# Antibody Fv replacements against a D-alanyl-D-alanine carboxypeptidase

The target was D-alanyl-D-alanine carboxypeptidase from Deinococci: MTEPKKNKDLAALFPECRVAVEAWLKQARATFPQFNINVSETRRTKERQEWLYAQGRTRPGPVVTYTLDSRHRAGLAVDLVVTRKLTPFKAEWDWRVWRAIYKAVPPEKYGLRPLDFEMVHLELINSDAILARRPAGLVIT

The starting Fv, with VH and VL each numbered sequentially: VH: QVQLQQSGAELARPGASVKLSCKASGYTFTNDIFQWLKQRPGQGLEWIGAIVPVYDVDKFTQKFKDKATLTADKSSTTAYMQLSSLASEDSAVYYCARGNLFDRGGQYWGQGTTLTVSS VL: QAVVTQESALTTSPGETVTLTCRSSTGADITSAYVNWVQEKPDHLFTGLIGGTSNRNPGVPARFSGSLIGDKAALIITGAQTEDEAIYFCALSDMKADVFGGGTKLTVL

Computed backbone of the complex, before any changes:
């Protein structure tokens, strides 16, 4: 069984989410020129979410998600990756770096929020309302 | 070798508070990380918490979240730890260690401050 | 709560290569965590050796190196010296916690 491919394309996001993420990324990159701050994933397919859900259950490894109904499936969230310019192949996982980035460039000012236990994950604050409303352009994959 | 100067030994009574200091010489707080550790006699190191002064972010081990408060003074390049509601188990040597948010090199350590809590 | 496990003691001889290991029993995946190594010599003299899993502190001898080996972090001393007799702590830093190991007492005879 092969891991379904990640989508990193900002065009796959719900339009309001894309605008918010692009604006936040612009400011974050300007504030921290020592880091590469990039999107590692945007929209997920049902198949990819099921693959991730299986980890730590029917596949080996730690549990990485507690839901099959991720905001990623609706294009309402992104995962970020941070690396240092001098060592660009090593992902940054230090809480000090992540809290500094979010303190200096609060996602909330852009209508975004990180998850407390998954700081790489940014989603629209109003994602529940968008899911309930089902506006034109919302696609759940 | 980078020097961190910690405040001198402290003697306190149970129930009191104490504020320990850690001064970095020759530097301004530009992206420093200060962490604090506890070592009781015959025991290993226990991480208390850390602060990133420029961004005013901190974190503590659960055991210390109601015991310790971390602050910093950028103008004097000094980090502080206040310990409250002192008890005999707070008697230990306390260390500060300094790192940098952007430079992943190892950390520089202070000489330790001995705290004795006795009735 | 994550537990960081180190060998309690190791013995080596001058000139030999010795590897000290560090692993998490729960919580953070060691490959996604940042590992720091610290040396304690007599009278509570602490020296930071390695930060960010593999980055040697300025002034630390080149015989000290850090890496990942399988599910463990390693401090490798290539050509141990008698002055390397000390206690070595690892600490893990990730998104959730900083946790210190119990330390490894290295004897060099």
């Amino acid at each position: 069984m092969t891991e379904p491919k990640k989508n990193k394309d900002l065009a796959a996001l719900f339009p309001e989410c894309r605008v918010a993420v692009e604006a936040w990324l612009k400011q974050a990159r300007a504030t921290f020129p020592q880091f590469n701050i990039n999107v590692s994933e945007t929209r997920r397919t049902k198949e990819r979410q099921e693959w991730l859900y299986a980890q730590g259950r029917t596949r080996p490894g730690p549990v990485v998600t507690y839901t099959l109904d991720s905001r990623h499936r609706a294009g309402l969230a992104v995962d970020l990756v941070v690396t240092r310019k001098l060592t660009p192949f090593k992902a940054e996982w230090d809480w000090r770096v992540w809290r500094a980035i979010y303190k200096a460039v609060p996602p909330e000012k852009y209508g975004l929020r990180p998850l407390d236990f998954e700081m790489v994950h940014l989603e629209l604050i109003n994602s529940d309302a968008i899911l309930a409303r089902r506006p034109a352009g919302l696609v759940i994959t | 070798q980078v020097q961190l100067q910690q405040s001198g030994a402290e003697l306190a009574r149970p129930g009191a508070s104490v504020k320990l200091s850690c001064k970095a010489s020759g530097y301004t707080f530009t992206n420093d990380i200060f962490q604090w550790l506890k070592q009781r006699p015959g025991q290993g190191l226990e991480w208390i918490g850390a602060i990133v002064p420029v961004y005013d972010v901190d974190k503590f081990t659960q055991k210390f979240k109601d015991k310790a408060t971390l602050t910093a003074d950028k103008s004097s390049t000094t980090a502080y730890m206040q310990l409250s509601s002192l008890a005999s188990e707070d008697s230990a040597v306390y260390y500060c260690a300094r790192g940098n948010l952007f430079d992943r090199g190892g950390q520089y350590w202070g000489q330790g401050t001995t705290l004795t809590v006795s009735s | 709560q994550a537990v960081v496990t180190q060998e309690s003691a190791l013995t080596t001889s001058p000139g030999e290569t010795v590897t000290l290991t560090c692993r998490s029993s729960t919580g953070a995946d060691i490959t996604s965590a940042y590992v720091n190594w610290v040396q304690e010599k007599p009278d509570h003299l602490f020296t930071g050796l390695i930060g960010g899993t593999s980055n040697r502190n300025p002034g630390v001898p080149a015989r000290f190196s850090g890496s990942l080996i399988g599910d463990k972090a390693a401090l490798i001393i290539t050509g141990a010296q008698t002055e390397d007799e000390a206690i070595y702590f690892c600490a893990l830093s990730d998104m959730k916690a900083d946790v210190f190991g119990g330390g490894t007492k290295l004897t060099v005879l």

All structures and binding effects were computed, and none was tested experimentally.

## VH L101Y and VL D94Y

Computationally, the mutant carrying VH L101Y and VL D94Y bound far less favorably than its parent, the starting design. VH Leu101 had rested against target Arg96 and Val97, with a backbone hydrogen bond to Arg84, while VL Asp94 had paired backbones with target Trp95. The mutant had no reliable pose, so neither tyrosine could be singled out.

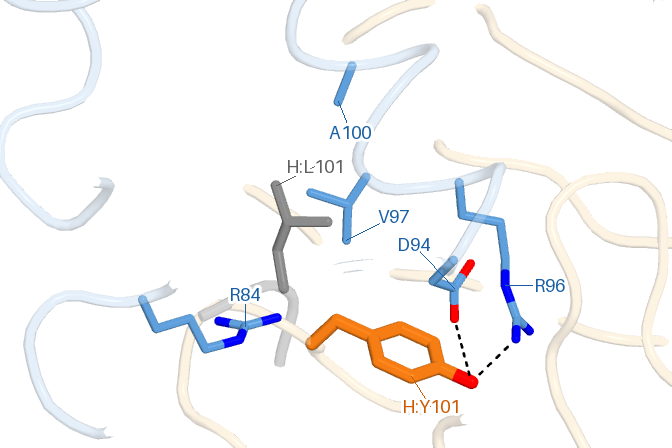
VH L101Y is shown with target Arg84, Arg96 and Val97, the old side chain gray, the new one orange and target residues blue. Here and below, any dashes link polar atoms that lie close in one sampled model; only those that persist from model to model count as bonds in the text.

## VL S32R

With VL S32R, the binder was predicted to outperform the parent, and the replacement was carried forward. Serine and arginine both lay against target Trp93, while nearby VL Tyr34 lost its contact with target Lys90. A long cationic side chain may suit an indole ring better than serine does, although no new contact accounted for the gain.

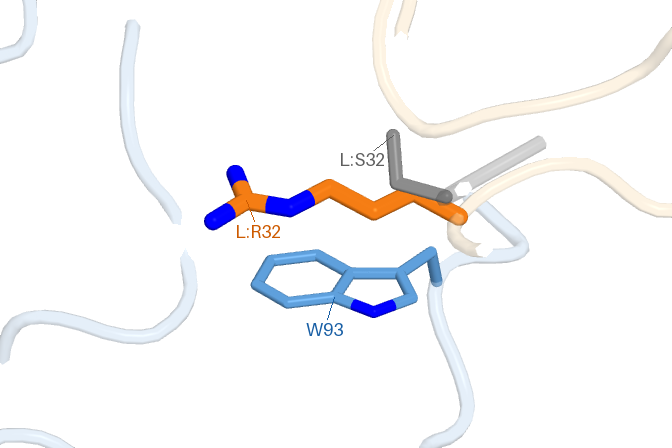
VL S32R is shown beside target Trp93.

## VH Y55L/R104D

Introducing VH Y55L/R104D gave much looser predicted binding. In the parent, VH Tyr55 had nestled against target Phe32, Ala100 and Ala104, with a backbone hydrogen bond to Lys103. VH Arg104 had formed a salt bridge with target Glu92 while lying against the similarly charged Arg84. Aspartate might have relieved that repulsion at the cost of the bridge, but no dependable pose emerged to show it.

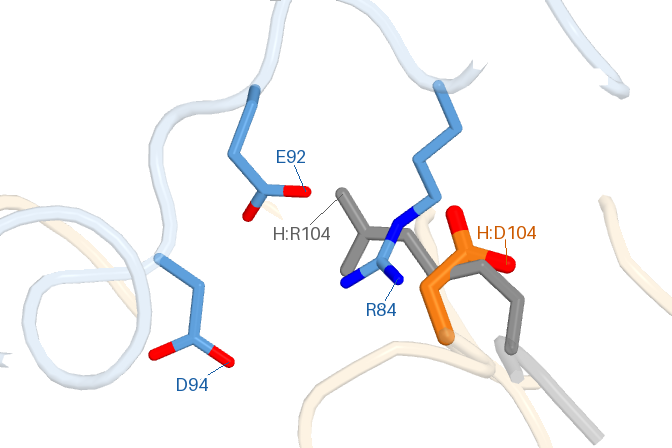
VH R104D is shown with target Arg84, Glu92 and Asp94.

## VH Y55V

With VH Y55V, binding was expected to fall far below the parent's. The mutant could not be placed with confidence. Valine is hydrophobic but short and branched, and probably could not span the patch from target Phe32 to Ala100 and Ala104 as the ring had.

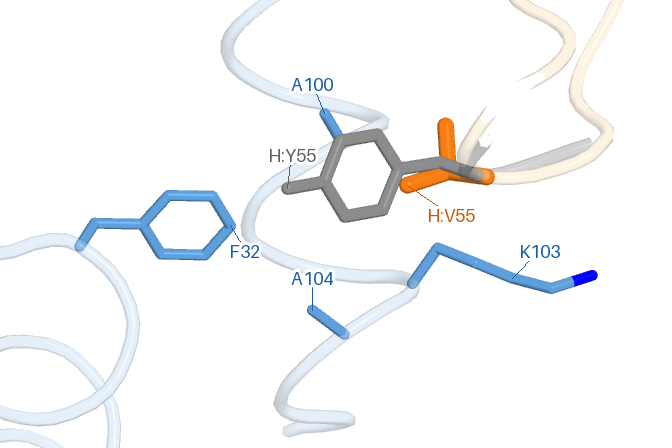
VH Y55V is shown with target Phe32, Ala100, Lys103 and Ala104.

## VH Y55L

In the calculations, the VH Y55L mutant bound much less favorably than the parent. Leucine reaches further than valine, yet it too left no credible pose, suggesting that the patch around target Phe32 needed tyrosine's size or flat aromatic face. This replacement alone sufficed for a loss like that of VH Y55L/R104D, leaving the effect of R104D unknown.

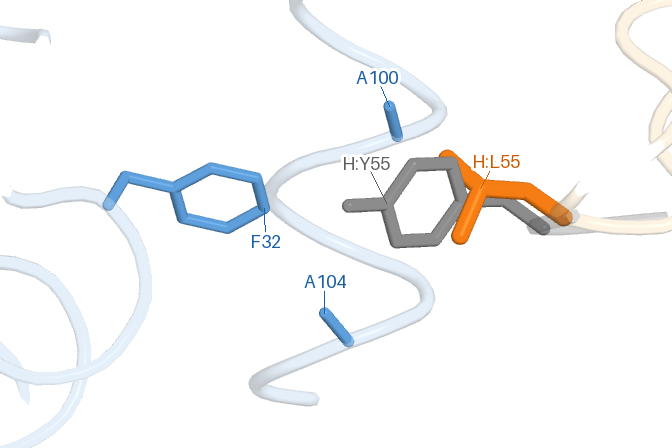
VH Y55L is shown with target Phe32, Ala100 and Ala104.

## VH L101Y

Assessed alone, VH L101Y was predicted to underperform the parent by a wide margin. Leucine had fitted against target Arg96 and Val97, and the mutant found no convincing pose. The larger, rigid ring may have crowded that helix and disturbed the backbone hydrogen bond to target Arg84. The earlier loss with this replacement therefore said little about its partner, VL D94Y.

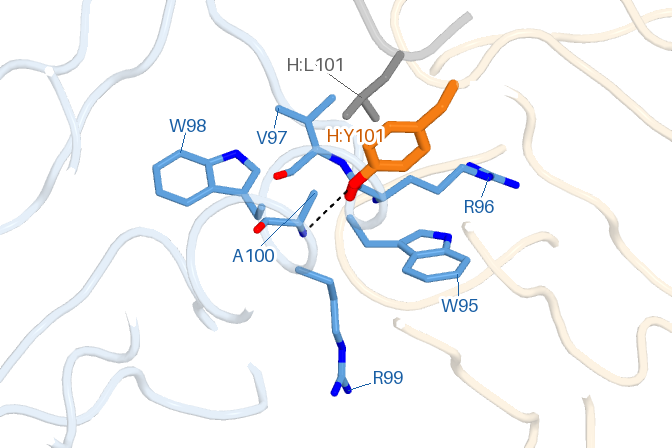
VH L101Y is shown beside target residues Trp95 through Ala100.

## VH I33D and VL T31R

Introducing VH I33D with VL T31R tightened predicted binding, and this mutant became the parent. VH Ile33 had simply leaned on target Arg96, whereas aspartate kept the contact and added a salt bridge. VL Thr31 had grazed target Lys90 and Trp93, and its arginine found no stable partner. The salt bridge was thus the likelier source of the gain, though neither replacement was tried alone. The improvement came despite VH Arg104 now lying near the positive charge of target Arg96.

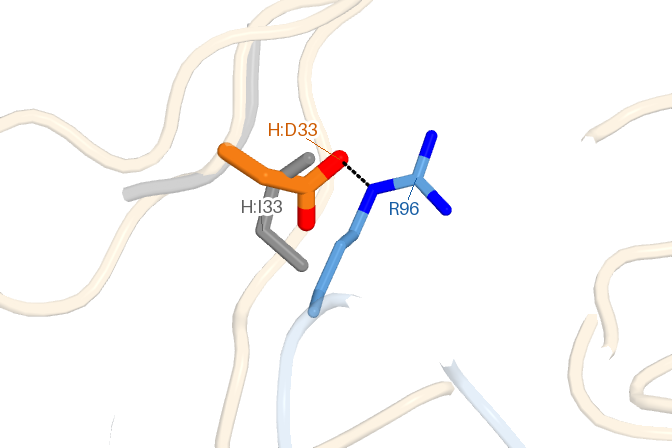
VH I33D is shown beside target Arg96.

## VH D58E/D103K and VL R32T

Once VH D58E/D103K and VL R32T were in place, binding was expected to decrease relative to the parent. The contacts did not explain why. VH Glu58 kept the backbone hydrogen bond to target Arg99, VH Lys103 brushed target Arg84 as aspartate had, and VL Thr32 still met target Trp93. Placing a lysine near Arg84, or removing the arginine from Trp93, might have contributed.

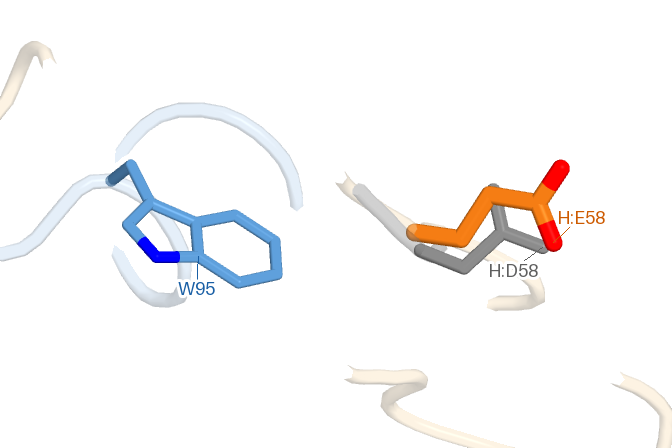
VH D58E is shown with target Trp95.

## VH D33I/F102G and VL R32S

Computationally, the mutant carrying VH D33I/F102G and VL R32S bound far more weakly than the parent. Two replacements were reversions, removing the carboxylate that bridged to target Arg96 and the arginine beside target Trp93. The third stripped away the VH Phe102 ring, which had sat against target Phe32, Gln34 and Phe35. Glycine may also have loosened CDR-H3, but no reliable pose emerged and the loss could not be apportioned.

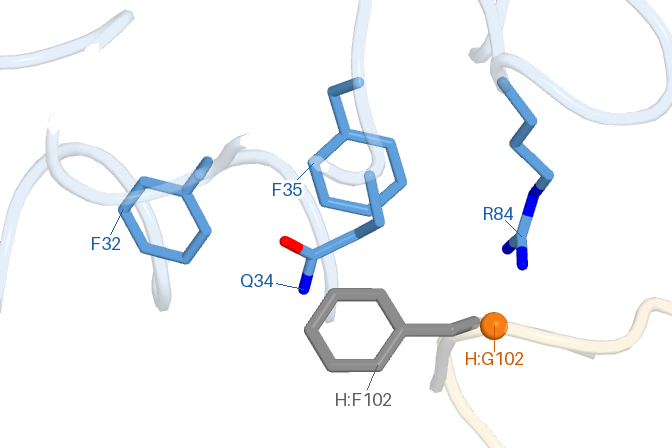
VH F102G is shown with target Phe32, Gln34, Phe35 and Arg84.

## VL T53I

The VL T53I mutant was predicted to perform about like the parent, which was retained. Threonine and isoleucine both only skimmed target Lys90, so this CDR-L2 position was probably too peripheral for the change in polarity to matter.

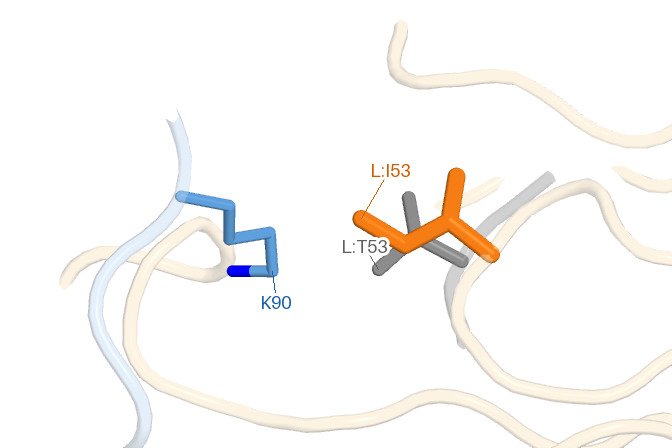
VL T53I is shown beside target Lys90.

## VH Q35Y/V52D/V57E

Introducing VH Q35Y/V52D/V57E greatly loosened predicted binding. VH Gln35 had lightly touched target Arg96, VH Val52 had lain against it, and VH Val57 had contacted target Arg99 and Lys103. Acids might seem natural partners for these basic residues, yet the mutant had no trustworthy pose. The valines may have been covering the aliphatic stems of those side chains, where a carboxylate is costly to bury, or the tyrosine may have been too bulky.

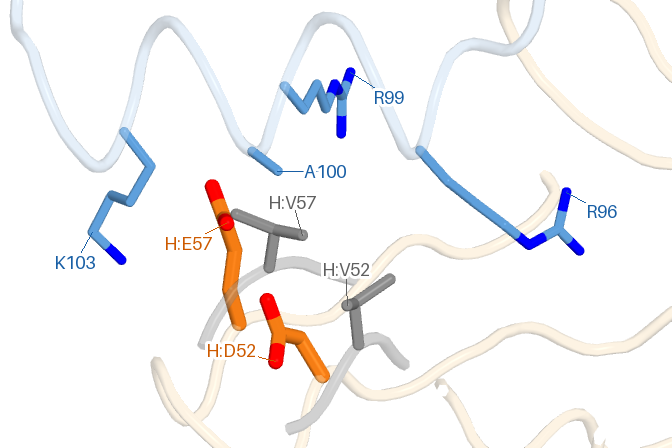
VH V57E and V52D, laid onto the parent's pose, are shown with target Arg96, Arg99, Ala100 and Lys103.

## VH Y55N and VL R32S/M95G

With VH Y55N and VL R32S/M95G, binding was expected to drop far below the parent's. VL Met95 had paired backbones with target Trp93 and lodged among Trp93, Trp98, Met119 and Val120, a hydrophobic cluster that glycine could not fill. The mutant, which could not be placed reliably, also lacked the VH Tyr55 ring and VL Arg32. Both had mattered when changed alone, so methionine's own contribution remained uncertain.

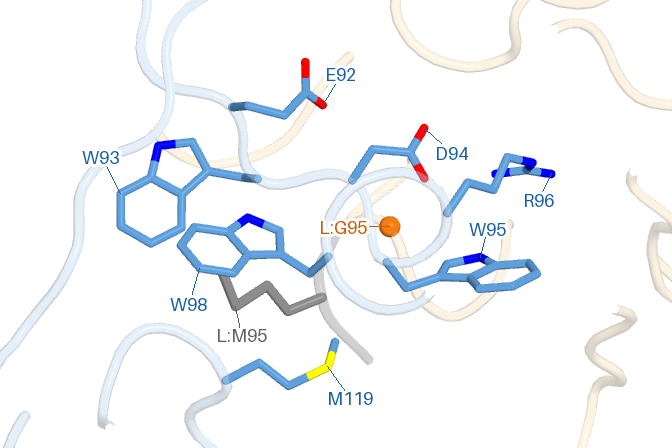
VL M95G, laid onto the parent's pose, is shown with target Trp93, Trp95, Trp98 and Met119.

## VH Q35W/A50F/F102H

In the calculations, the VH Q35W/A50F/F102H mutant bound far less favorably than the parent. VH Ala50 had sat against target Trp95 and VH Gln35 at the edge of target Arg96, where large rings may not have fitted. Histidine also offered a smaller, more polar ring than VH Phe102 to target Phe32 and Phe35. With no convincing pose, any of the three could have been responsible.

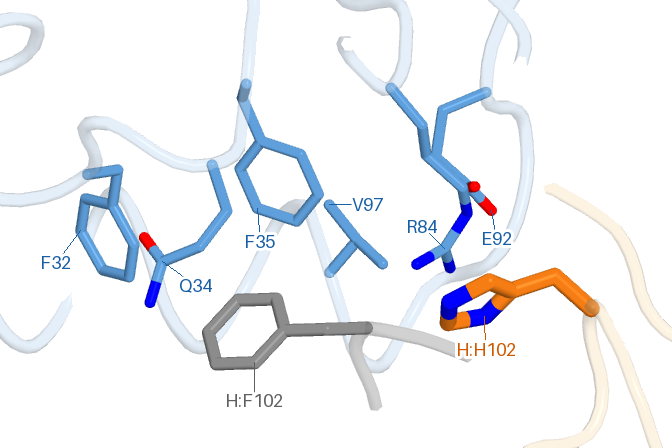
VH F102H, laid onto the parent's pose, is shown with target Phe32, Gln34, Phe35 and Arg84.

## VL R32K

Assessed computationally, VL R32K performed much like the parent, and arginine was kept. Lysine lay against target Trp93 just as arginine had, suggesting that a long, positive side chain mattered more than the guanidinium group itself.

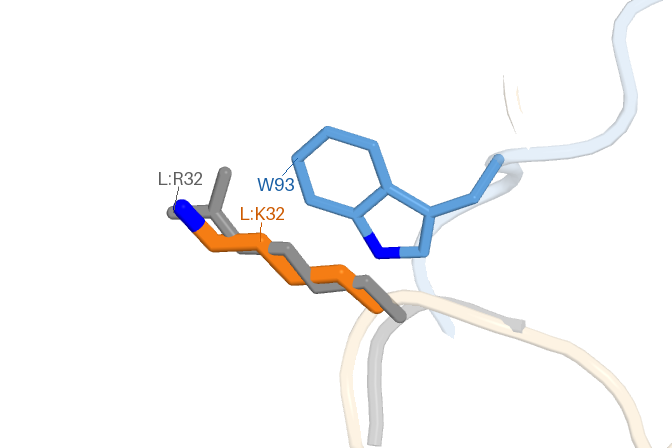
VL R32K is shown beside target Trp93.

## VH K59R and VL Y34Q/G52T

Introducing VH K59R with VL Y34Q/G52T gave tighter predicted binding, and all three replacements were kept. Like lysine, VH Arg59 contacted target Trp95 near the positive Arg99, but it also reached Phe117 and formed a salt bridge with Asp116. VL Tyr34 had only grazed target Asp94 in the parent, whereas glutamine met target Glu92 and hydrogen-bonded to the Trp93 backbone. VL position 52 stayed marginal, exchanging target Lys90 for Arg84.

Elsewhere, VL Arg31 gained backbone hydrogen bonds to target Lys90 and Trp93, and VH Tyr55 settled against target Lys103. VH Arg104 lost both its like-charge contact with target Arg84 and a salt bridge to target Asp94. The gain could not be assigned to any one replacement.

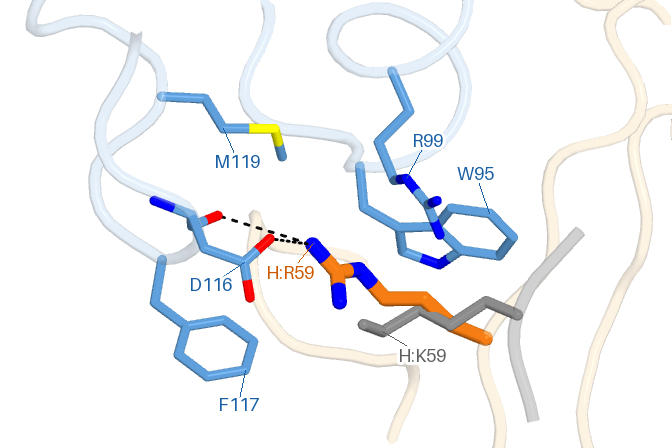
VH K59R is shown with target Trp95, Arg99, Asp116 and Phe117.

## VH I33D/K59R and VL T31R/S32R/Y34Q/G52T

The best design combined these six replacements and was predicted, with a confidently modeled interface, to bind far better than the start: VH: QVQLQQSGAELARPGASVKLSCKASGYTFTNDDFQWLKQRPGQGLEWIGAIVPVYDVDRFTQKFKDKATLTADKSSTTAYMQLSSLASEDSAVYYCARGNLFDRGGQYWGQGTTLTVSS VL: QAVVTQESALTTSPGETVTLTCRSSTGADIRRAQVNWVQEKPDHLFTGLIGTTSNRNPGVPARFSGSLIGDKAALIITGAQTEDEAIYFCALSDMKADVFGGGTKLTVL

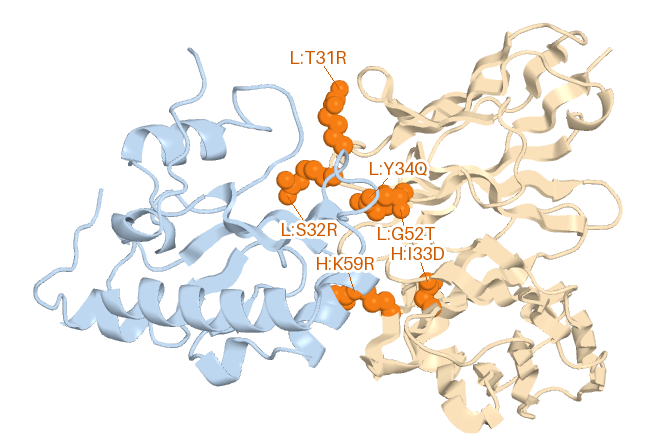
The whole final complex is shown with the target pale blue, the binder pale orange and side chains that differ from the start as orange spheres.

The predictions favored a hydrophobic core around the target helix running from Trp95 to Ala104. Single replacements argued most clearly for tyrosine at VH 55 and leucine at VH 101. Contacts and combined replacements more tentatively supported VH Phe102 beside target Phe32 and Phe35, VL Met95 near target Trp93 and Trp98, and the compact VH Ala50, Val52 and Val57.

Around that core, the favored designs had aspartate at VH 33 facing target Arg96, arginine at VH 59 reaching target Asp116, and glutamine at VL 34 bonding to the target backbone, though each arrived with other replacements. At VL 32, either arginine or lysine suited target Trp93. The predictions disfavored smaller aliphatic residues at VH 55, tyrosine at VH 101, and combinations that put acids at VH 52 and 57 or large rings at VH 35 and 50.